The target is a protein containing a histidine phosphotransfer (HPt) domain, from an unclassified member of the Bacteroidota. The binder is a nanobody of 123 residues, numbered sequentially along the chain, as is the target.

Target sequence: MPNQASNQYHLTKLYSFIGEEPGPVKEMVVIFLQSSTELLQDISTGITLQDFEKISKAAHKLKPSLDIFGIDDMYDTIREIELNARNKTNPDLIKQRIDQLENRLKPAILQMREDYSL

Starting nanobody: QVQLVESGGGLVQAGGSLRLSCAASESTFSDLVLGWFRQAPGPEREFVATISAGDSITYYRNSVKGRFTISRDNAKNTVYLQMNNMKPEDTAVYYCAALYGYPGLTEEDYDYWGQGTQVTVSS

This is the structural model for those sequences.
């Protein structure tokens, strides 16, 4: 059922770390879906509360998750969120980049849920 | 802050076994995700194993599955790596790492690091 690759995400790097056995791979997909949802919520809450440390820490942790699951085209966007949050600058830009990130991740998350019957 | 100190490294013959320990200075140790990474000559520390907080679910680098076992003793604030059937390619500096959250597979996922312990496997 799970596909080897799609244009929304790919598992090449995950496979190199933990192998291709469906059980462990599905467990890591579940973890990614949970953690990315929580980290995106932390970023959104941080904007609302002007809590730049929360934004910076969440963005920092999200970066390797995007790499592991082959979502490389958002790597600069998430870095820009992290940098501006660390410097406490450009909250409107941060919000704009969060919207870009969410719009990119939504179809990847949906495809992962379909691919793994989640 | 979490301080981590590895011990148990050394020289071992191929096919032999070695057990690494990592003591943590943190009273919230049971809430930590713990991991082992290793660095051979090269730019990156590579994932070896990780163990979740709470339910102690384990994940392993594919090349060490069946040979290495990560475990934790929350009463002693210690995480272990039992390394069996060791091979020359296991030679590296081994690092203990920790984070609060979900298990991670890359060094960027981990917030706290030990100083490392050398493991050398002779052929």
């Amino acid at each position: 059922m799970p596909n080897q690759a799609s244009n929304q995400y790919h598992l090449t790097k995950l496979y190199s770390f933990i192998g291709e056995e469906p059980g462990p791979v599905k467990e890591m997909v579940v973890i990614f879906l949970q953690s990315s949802t929580e980290l995106l919520q932390d970023i959104s809450t941080g904007i609302t509360l002007q809590d730049f440390e929360k934004i910076s820490k969440a963005a920092h942790k999200l970066k390797p998750s995007l790499d592991i699951f082959g979502i490389d085209d958002m790597y600069d966007t998430i870095r820009e969120i992290e940098l501006n949050a660390r410097n406490k600058t450009n909250p409107d830009l941060i919000k704009q980049r969060i919207d870009q990130l969410e719009n990119r991740l939504k179809p990847a998350i949906l495809q992962m849920r379909e691919d793994y019957s989640l | 802050q979490v301080q981590l100190v590895e011990s148990g490294g050394g020289l071992v013959q191929a096919g032999g076994s070695l057990r690494l320990s990592c003591a943590a200075s943190e009273s919230t140790f049971s809430d930590l995700v713990l991991g082992w990474f290793r660095q051979a000559p090269g730019p990156e520390r590579e994932f070896v194993a990780t163990i979740s907080a709470g339910d102690s679910i384990t994940y392993y680098r594919n090349s060490v599955k069946g040979r290495f076992t990560i475990s934790r003793d929350n009463a002693k604030n210690t995480v272990y790596l039992q390394m069996n059937n060791m091979k020359p390619e296991d030679t590296a500096v081994y690092y203990c790492a920790a984070l609060y959250g979900y298990p991670g597979l890359t060094e960027e996922d981990y917030d706290y690091w030990g100083q490392g312990t050398q493991v050398t496997v002779s052929s």

The site is mostly helical. The target's Phe17, Ile18, Met28, Ile31, Pro64 and Ile68 supply a nonpolar surface, accompanied by polar residues such as Glu27, Glu38, Lys61, Lys63 and Ser65. The nanobody meets it with CDR3, CDR2 and part of its framework. All structures and effects described here come from computation, and none is measured. Each trial swaps binder residues in the template, the best design up to that point.

## Trial 1: position 109

Here Asp109Gln raises predicted binding greatly. The CDR3 aspartate only grazes the target's Lys61 and Pro64, whereas glutamine forms a hydrogen bond to the target's Ser65. Its extra methylene probably brings the amide within reach of the serine. The variant becomes the template.

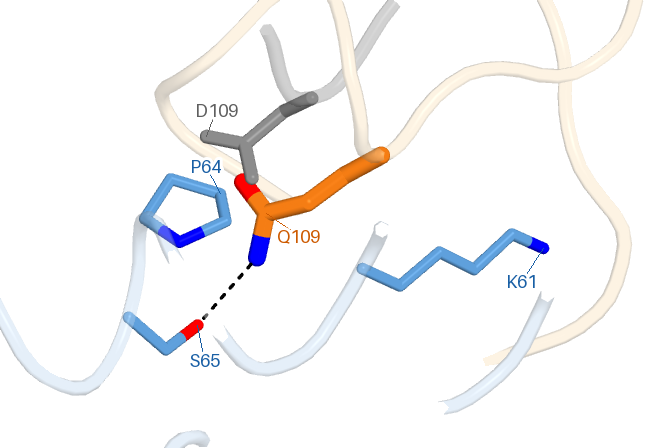
Asp109Gln, with the old side chain in gray, the new one in orange and the target's Lys61, Pro64 and Ser65 in blue. Throughout, dashed lines are the polar contacts of just the one model drawn; a bond that most other predictions lack is treated as absent in the text.

## Trial 2: position 33

With Val33Ala, the predicted hold of the binder on the target loosens. Neither side chain at this CDR1 position touches the target consistently, so contacts do not explain the loss. Valine may help support the binding loops, and it stays.

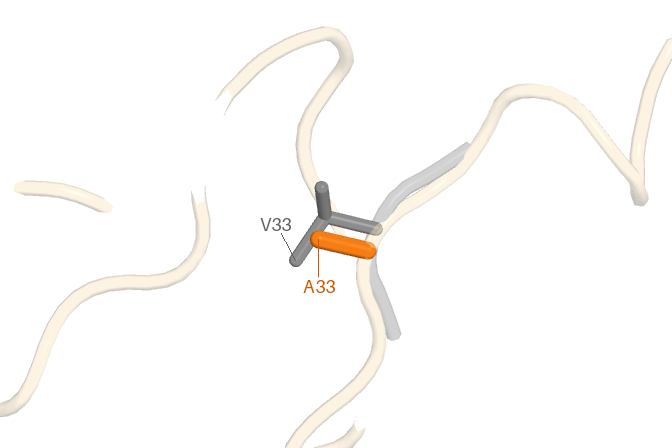
Val33Ala, with no target residue near enough to draw.

## Trial 3: position 101

The binder is changed by Gly101Arg. What follows for predicted binding is essentially no net effect. Glycine has no lasting contact, while arginine reaches from CDR3 to form a salt bridge with the target's Glu38, and the binder's Gln109 now rests against Pro64. The cost of desolvating and ordering an arginine may cancel the attraction. The template is unchanged.

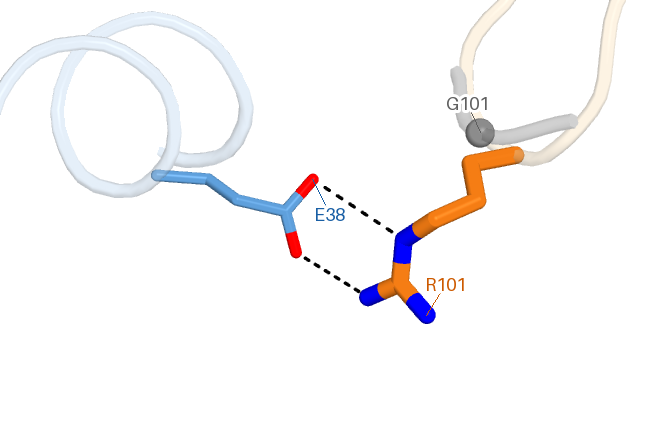
Gly101Arg beside the target's Glu38.

## Trial 4: position 105

Leu105Pro is likely, relative to the template, detrimental to binding the target. This CDR3 leucine nestles among the target's Phe17, Ile18 and Met28. Proline keeps Phe17 but trades the others for Ile68. Its ring may also reshape the loop, since the binder's Thr106 moves from Pro64 to Phe17, Glu108 leaves His60, and Gln109 loses its bond to Ser65. Leucine is retained.

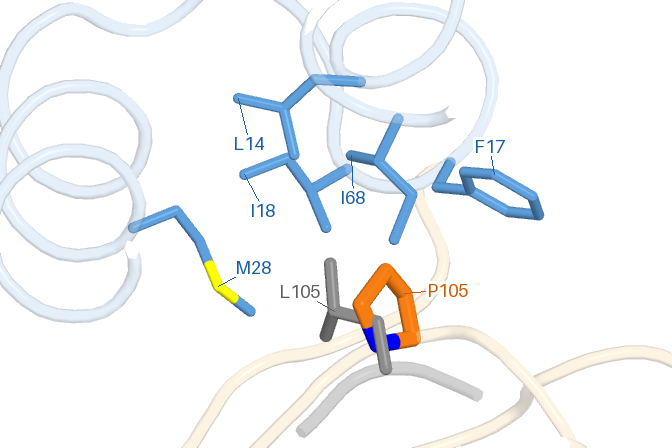
Leu105Pro among the target's Leu14, Phe17, Ile18, Met28 and Ile68.

## Trial 5: position 106

Here Thr106Ser raises predicted binding. Both residues lie against the target's Pro64, and the new contacts appear farther along CDR3. The binder's Glu108 forms a salt bridge with Lys63, while Gln109 touches Pro64 and hydrogen-bonds to the backbone of Lys61. Removing a methyl group may let the loop settle closer. Serine enters the template.

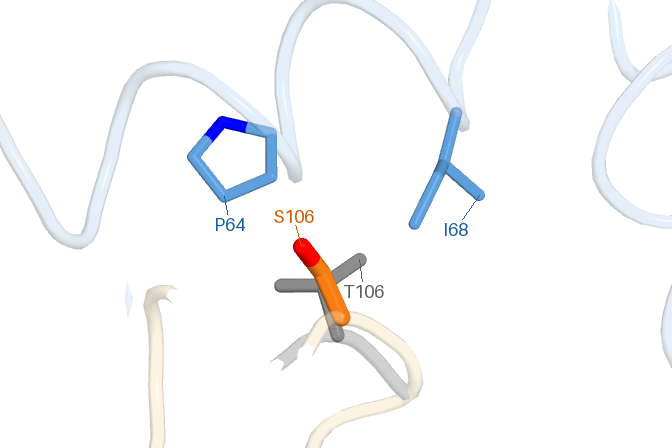
Thr106Ser near the target's Pro64 and Ile68.

## Trial 6: positions 57 and 101

With Ile57Gly + Gly101Arg, the binder's modelled hold tightens. In CDR2, glycine gives up a marginal contact with the target's Glu27, while Arg101 again pairs with Glu38. Arginine alone was neutral on an earlier template, so the salt bridge cannot simply be credited, and the contacts leave the source of the gain open. Both swaps are carried forward.

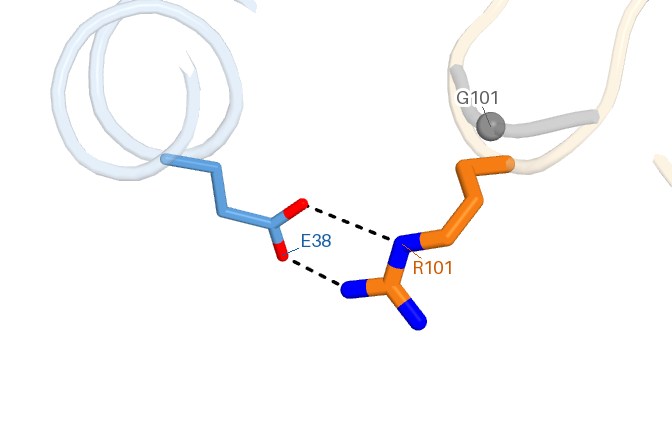
Gly101Arg, one of the paired swaps, with the target's Glu38.

## Trial 7: position 111

The binder is changed by Asp111Gly, and a large impairment of binding is predicted. Glycine cannot replace this CDR3 aspartate's salt bridge with the target's Lys61. The bond from the binder's Gln109 to the Lys61 backbone also disappears, suggesting that the charge pair helps position the neighbouring loop. Aspartate stays.

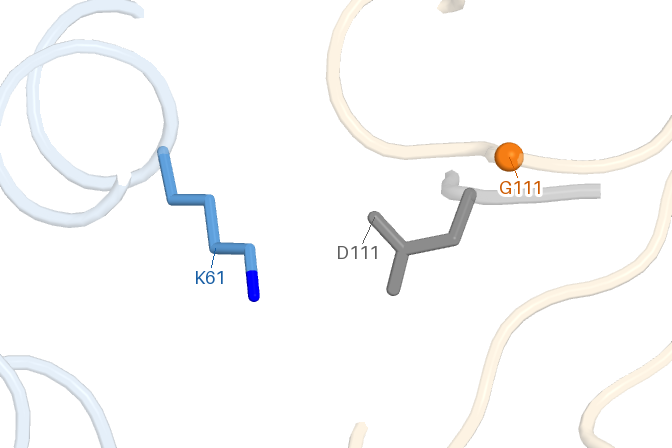
Asp111Gly beside the target's Lys61.

## Trial 8: positions 59, 102 and 108

Tyr59Asn + Tyr102Pro + Glu108Ser is likely to be highly detrimental to binding. In CDR2, Tyr59 covers the target's Glu27, Met28 and Ile31 and hydrogen-bonds to Glu27, but asparagine keeps only Met28. In CDR3, Tyr102 spans the target's Ile31, Gln34, Ser35 and Glu38 and hydrogen-bonds to Glu38, but proline keeps only Gln34. Ser108 loses the Lys63 salt bridge and a backbone hydrogen bond with His60.

A new salt bridge from the binder's Arg101 to Asp42 does not compensate. The blame cannot be divided among the swaps, and none is kept.

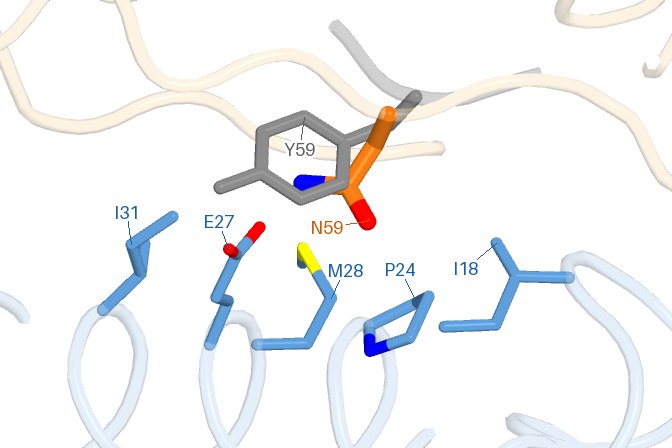
Tyr59Asn near the target's Ile18, Pro24, Glu27, Met28 and Ile31.

## Trial 9: positions 105, 106 and 108

Here Leu105Phe + Ser106Arg + Glu108Ile lowers predicted binding sharply. The variant cannot be placed reliably on the target, so its contacts are unknown. Larger side chains at 105 and 106 could crowd the target's Phe17 and Pro64, and isoleucine cannot form a salt bridge with Lys63, but no cause is isolated. The template stands.

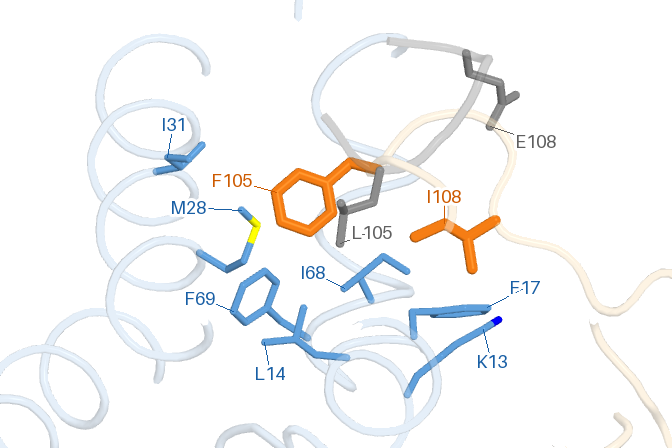
Leu105Phe and Glu108Ile, with target residues including Phe17, Met28, Ile68 and Phe69.

## Trial 10: position 105

With Leu105Met, the expected hold on the target loosens greatly. Methionine still meets the target's Phe17 and Met28, and adds Leu14 and Ile68, but loses Ile18. Being nonpolar and reaching farther is evidently insufficient. Like the proline result, this suggests that leucine's branched shape and its contact with Ile18 matter. Leucine remains.

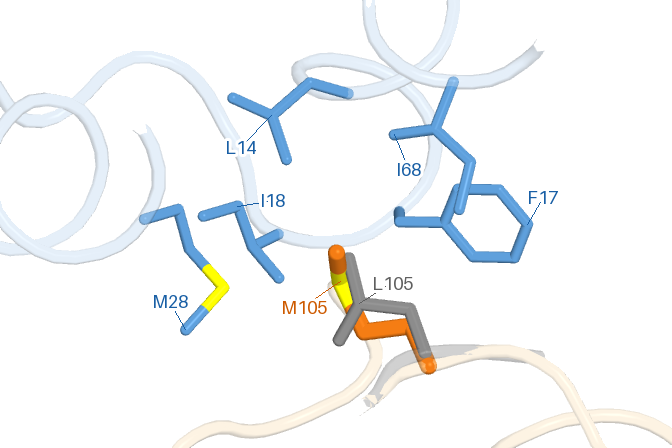
Leu105Met among the target's Leu14, Phe17, Ile18, Met28 and Ile68.

## Trial 11: positions 59, 102 and 105

The binder is changed by Tyr59Gly + Tyr102Phe + Leu105Ile. What follows for predicted binding is severe impairment. Gly59 leaves the target altogether. Phe102, lacking the hydroxyl that bonds to the target's Glu38, touches only Ser35. Ile105 keeps Phe17 but exchanges Ile18 and Met28 for Ile68, and the binder's framework Asn62 also loses its side of the packing with Ile18. Any of these losses could contribute, and all three swaps are dropped.

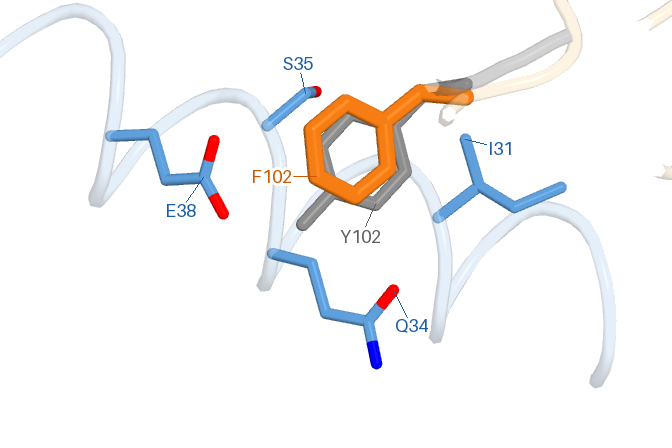
Tyr102Phe beside the target's Ile31, Gln34, Ser35 and Glu38.

## Trial 12: position 103

Pro103Ala is likely detrimental to binding the target. This CDR3 proline sits against the target's Ile31, whereas alanine only brushes Ile31 and Met28. The ring probably provides both nonpolar surface and a restraint on the loop. Proline is retained.

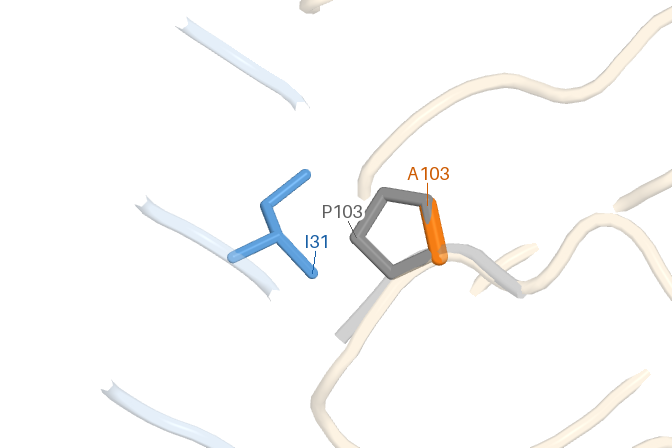
Pro103Ala next to the target's Ile31.

## Trial 13: positions 101, 102 and 105

Here Arg101Lys + Tyr102Val + Leu105Tyr lowers predicted binding greatly. No dependable bound arrangement emerges. Lysine preserves the charge facing the target's Glu38, but valine lacks tyrosine's reach and hydroxyl, and Tyr105 brings a bulky ring with a polar tip to a nonpolar patch. These are possible causes only. The template is unchanged.

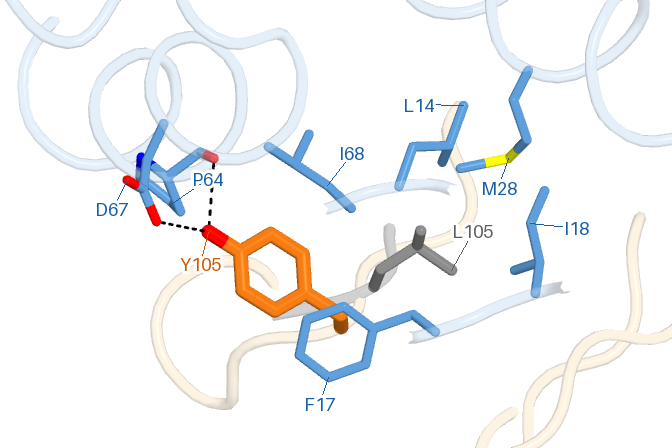
Leu105Tyr, with target residues including Phe17, Ile18, Met28, Asp67 and Ile68.

## Trial 14: position 31

With Asp31Lys, the binder's predicted hold loosens markedly. Neither residue at this CDR1 position makes a persistent contact with the target, so the contacts offer no explanation. Reversing the charge might disturb the loops or longer-range electrostatics. Aspartate stays.

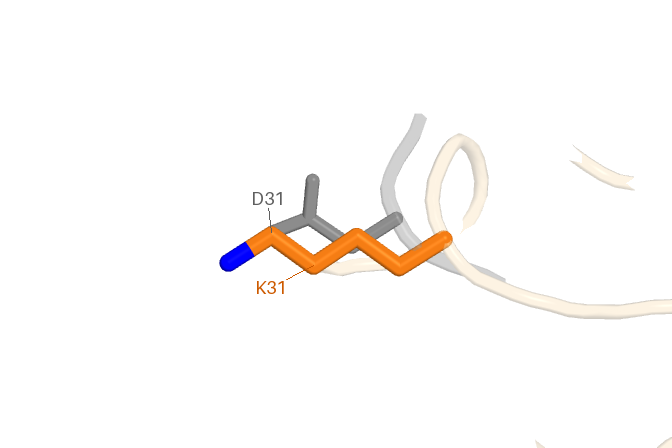
Asp31Lys, with no target residue within drawing distance.

## Trial 15: positions 59, 99 and 108

The binder is changed by Tyr59Trp + Leu99Gly + Glu108Met, and enhanced binding is predicted. Tryptophan preserves tyrosine's contacts, including a hydrogen bond to the target's Glu27, and its larger ring system extends to Pro24. Methionine gives up glutamate's salt bridge and backbone hydrogen bond, lying instead along the target's His60, Lys63 and Pro64. Position 99 in CDR3 stays clear of the target, while the binder's framework Phe47 gains contact with Phe17.

Broader nonpolar contact is a plausible reason, although no single swap can claim the gain. All three enter the template.

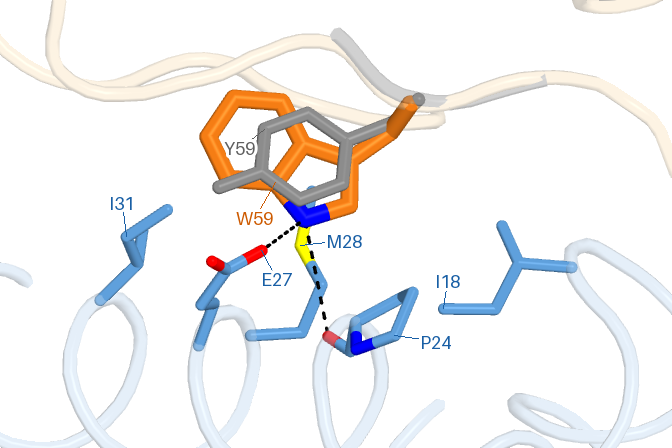
Tyr59Trp near the target's Ile18, Pro24, Glu27, Met28 and Ile31.

## Trial 16: positions 103 and 105

Pro103Val + Leu105Arg is likely, relative to the template, highly detrimental to binding. The position of this variant on the target is uncertain. Valine removes the ring that meets the target's Ile31, and arginine would put a charge among Phe17, Ile18 and Met28, where burial should be costly. Neither swap is kept.

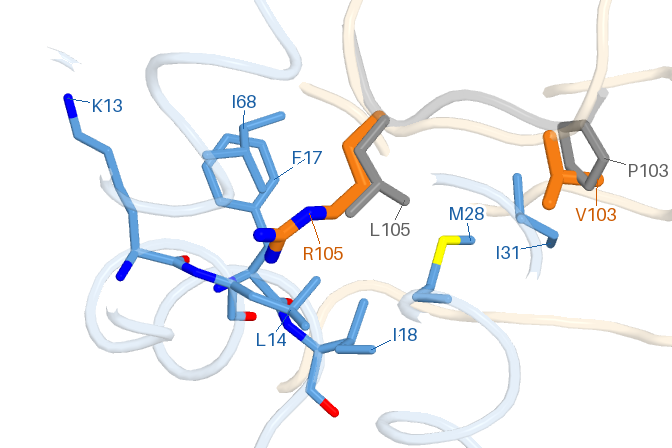
Leu105Arg and Pro103Val laid onto the template's pose, with target residues including Phe17, Ile18, Met28 and Ile31.

## Trial 17: positions 102 and 105

Here Tyr102Asn + Leu105Arg lowers predicted binding steeply, again without a trustworthy model of the complex. Asparagine is probably too short to span the target's Ile31 to Glu38 as tyrosine does. Arg105 is shared with the previous trial and is therefore suspect, but it is never tested alone. The template stands.

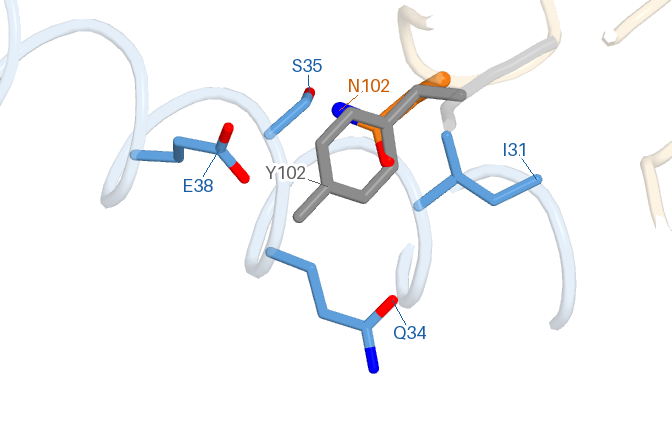
Tyr102Asn laid onto the template's pose, beside the target's Ile31, Gln34, Ser35 and Glu38.

## Trial 18: positions 56, 105 and 111

With Ser56Ile + Leu105Ile + Asp111Thr, the predicted hold loosens. Position 56 in CDR2 is away from the target in both forms. Ile105 again trades the target's Ile18 and Met28 for Ile68, and Thr111 loses the Lys61 salt bridge. The binder's Gln109 also parts from Lys61, and Phe47 from Phe17. The drop is milder than with Asp111Gly alone on an earlier template, which the contacts do not explain. The swaps are discarded.

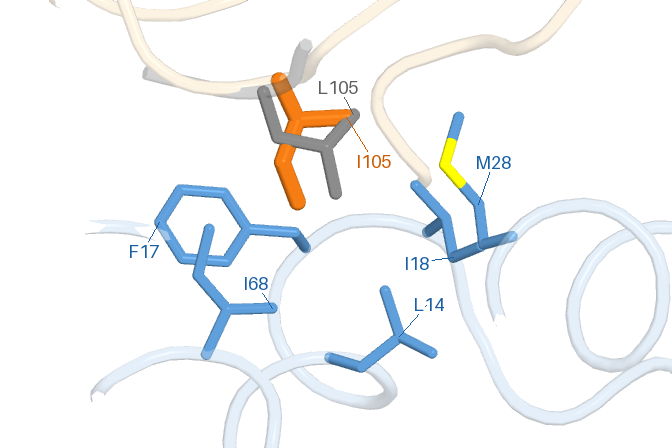
Leu105Ile among the target's Leu14, Phe17, Ile18, Met28 and Ile68.

## What the target asks of a binder

The best design comes from trial 15 and carries Ile57Gly + Tyr59Trp + Leu99Gly + Gly101Arg + Thr106Ser + Glu108Met + Asp109Gln. Its interface is modelled with confidence, and it is predicted to bind far better than the starting nanobody.

Final nanobody: QVQLVESGGGLVQAGGSLRLSCAASESTFSDLVLGWFRQAPGPEREFVATISAGDSGTWYRNSVKGRFTISRDNAKNTVYLQMNNMKPEDTAVYYCAAGYRYPGLSEMQYDYWGQGTQVTVSS

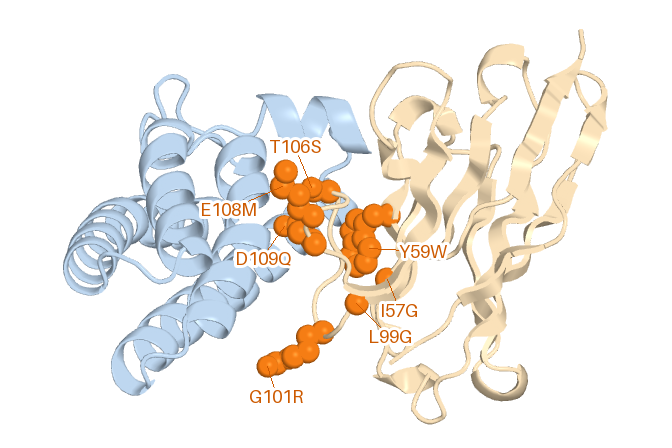
The final complex, with the target in pale blue, the binder in pale orange and the side chains that differ from the start as orange spheres.

The predictions favor a close nonpolar fit at the center. The binder's Leu105 meets the target's Phe17, Ile18 and Met28, and every variant replacing it fares worse. Pro103 covers Ile31. On either side, large aromatics able to donate a hydrogen bond are favored, with tryptophan at 59 facing Glu27 and Tyr102 facing Glu38, although the evidence for both comes from combined swaps. The framework's Phe47, Asn62 and Lys65, never varied, engage the target's stretch from Phe17 to Glu21.

Along the target's His60 to Ser65, the predictions favor a small serine at binder position 106, glutamine at 109 to reach Ser65, and aspartate at 111 to pair with Lys61. Methionine is accommodated at 108, as is arginine at 101, whose salt bridge brings no predicted gain alone.

The changes to avoid are reshaping the side chain at 105, shrinking the aromatics, and removing Pro103 or the charge at 111. The binder's Asp31 and Val33 are also best preserved, since swapping either weakens predicted binding even without a direct contact.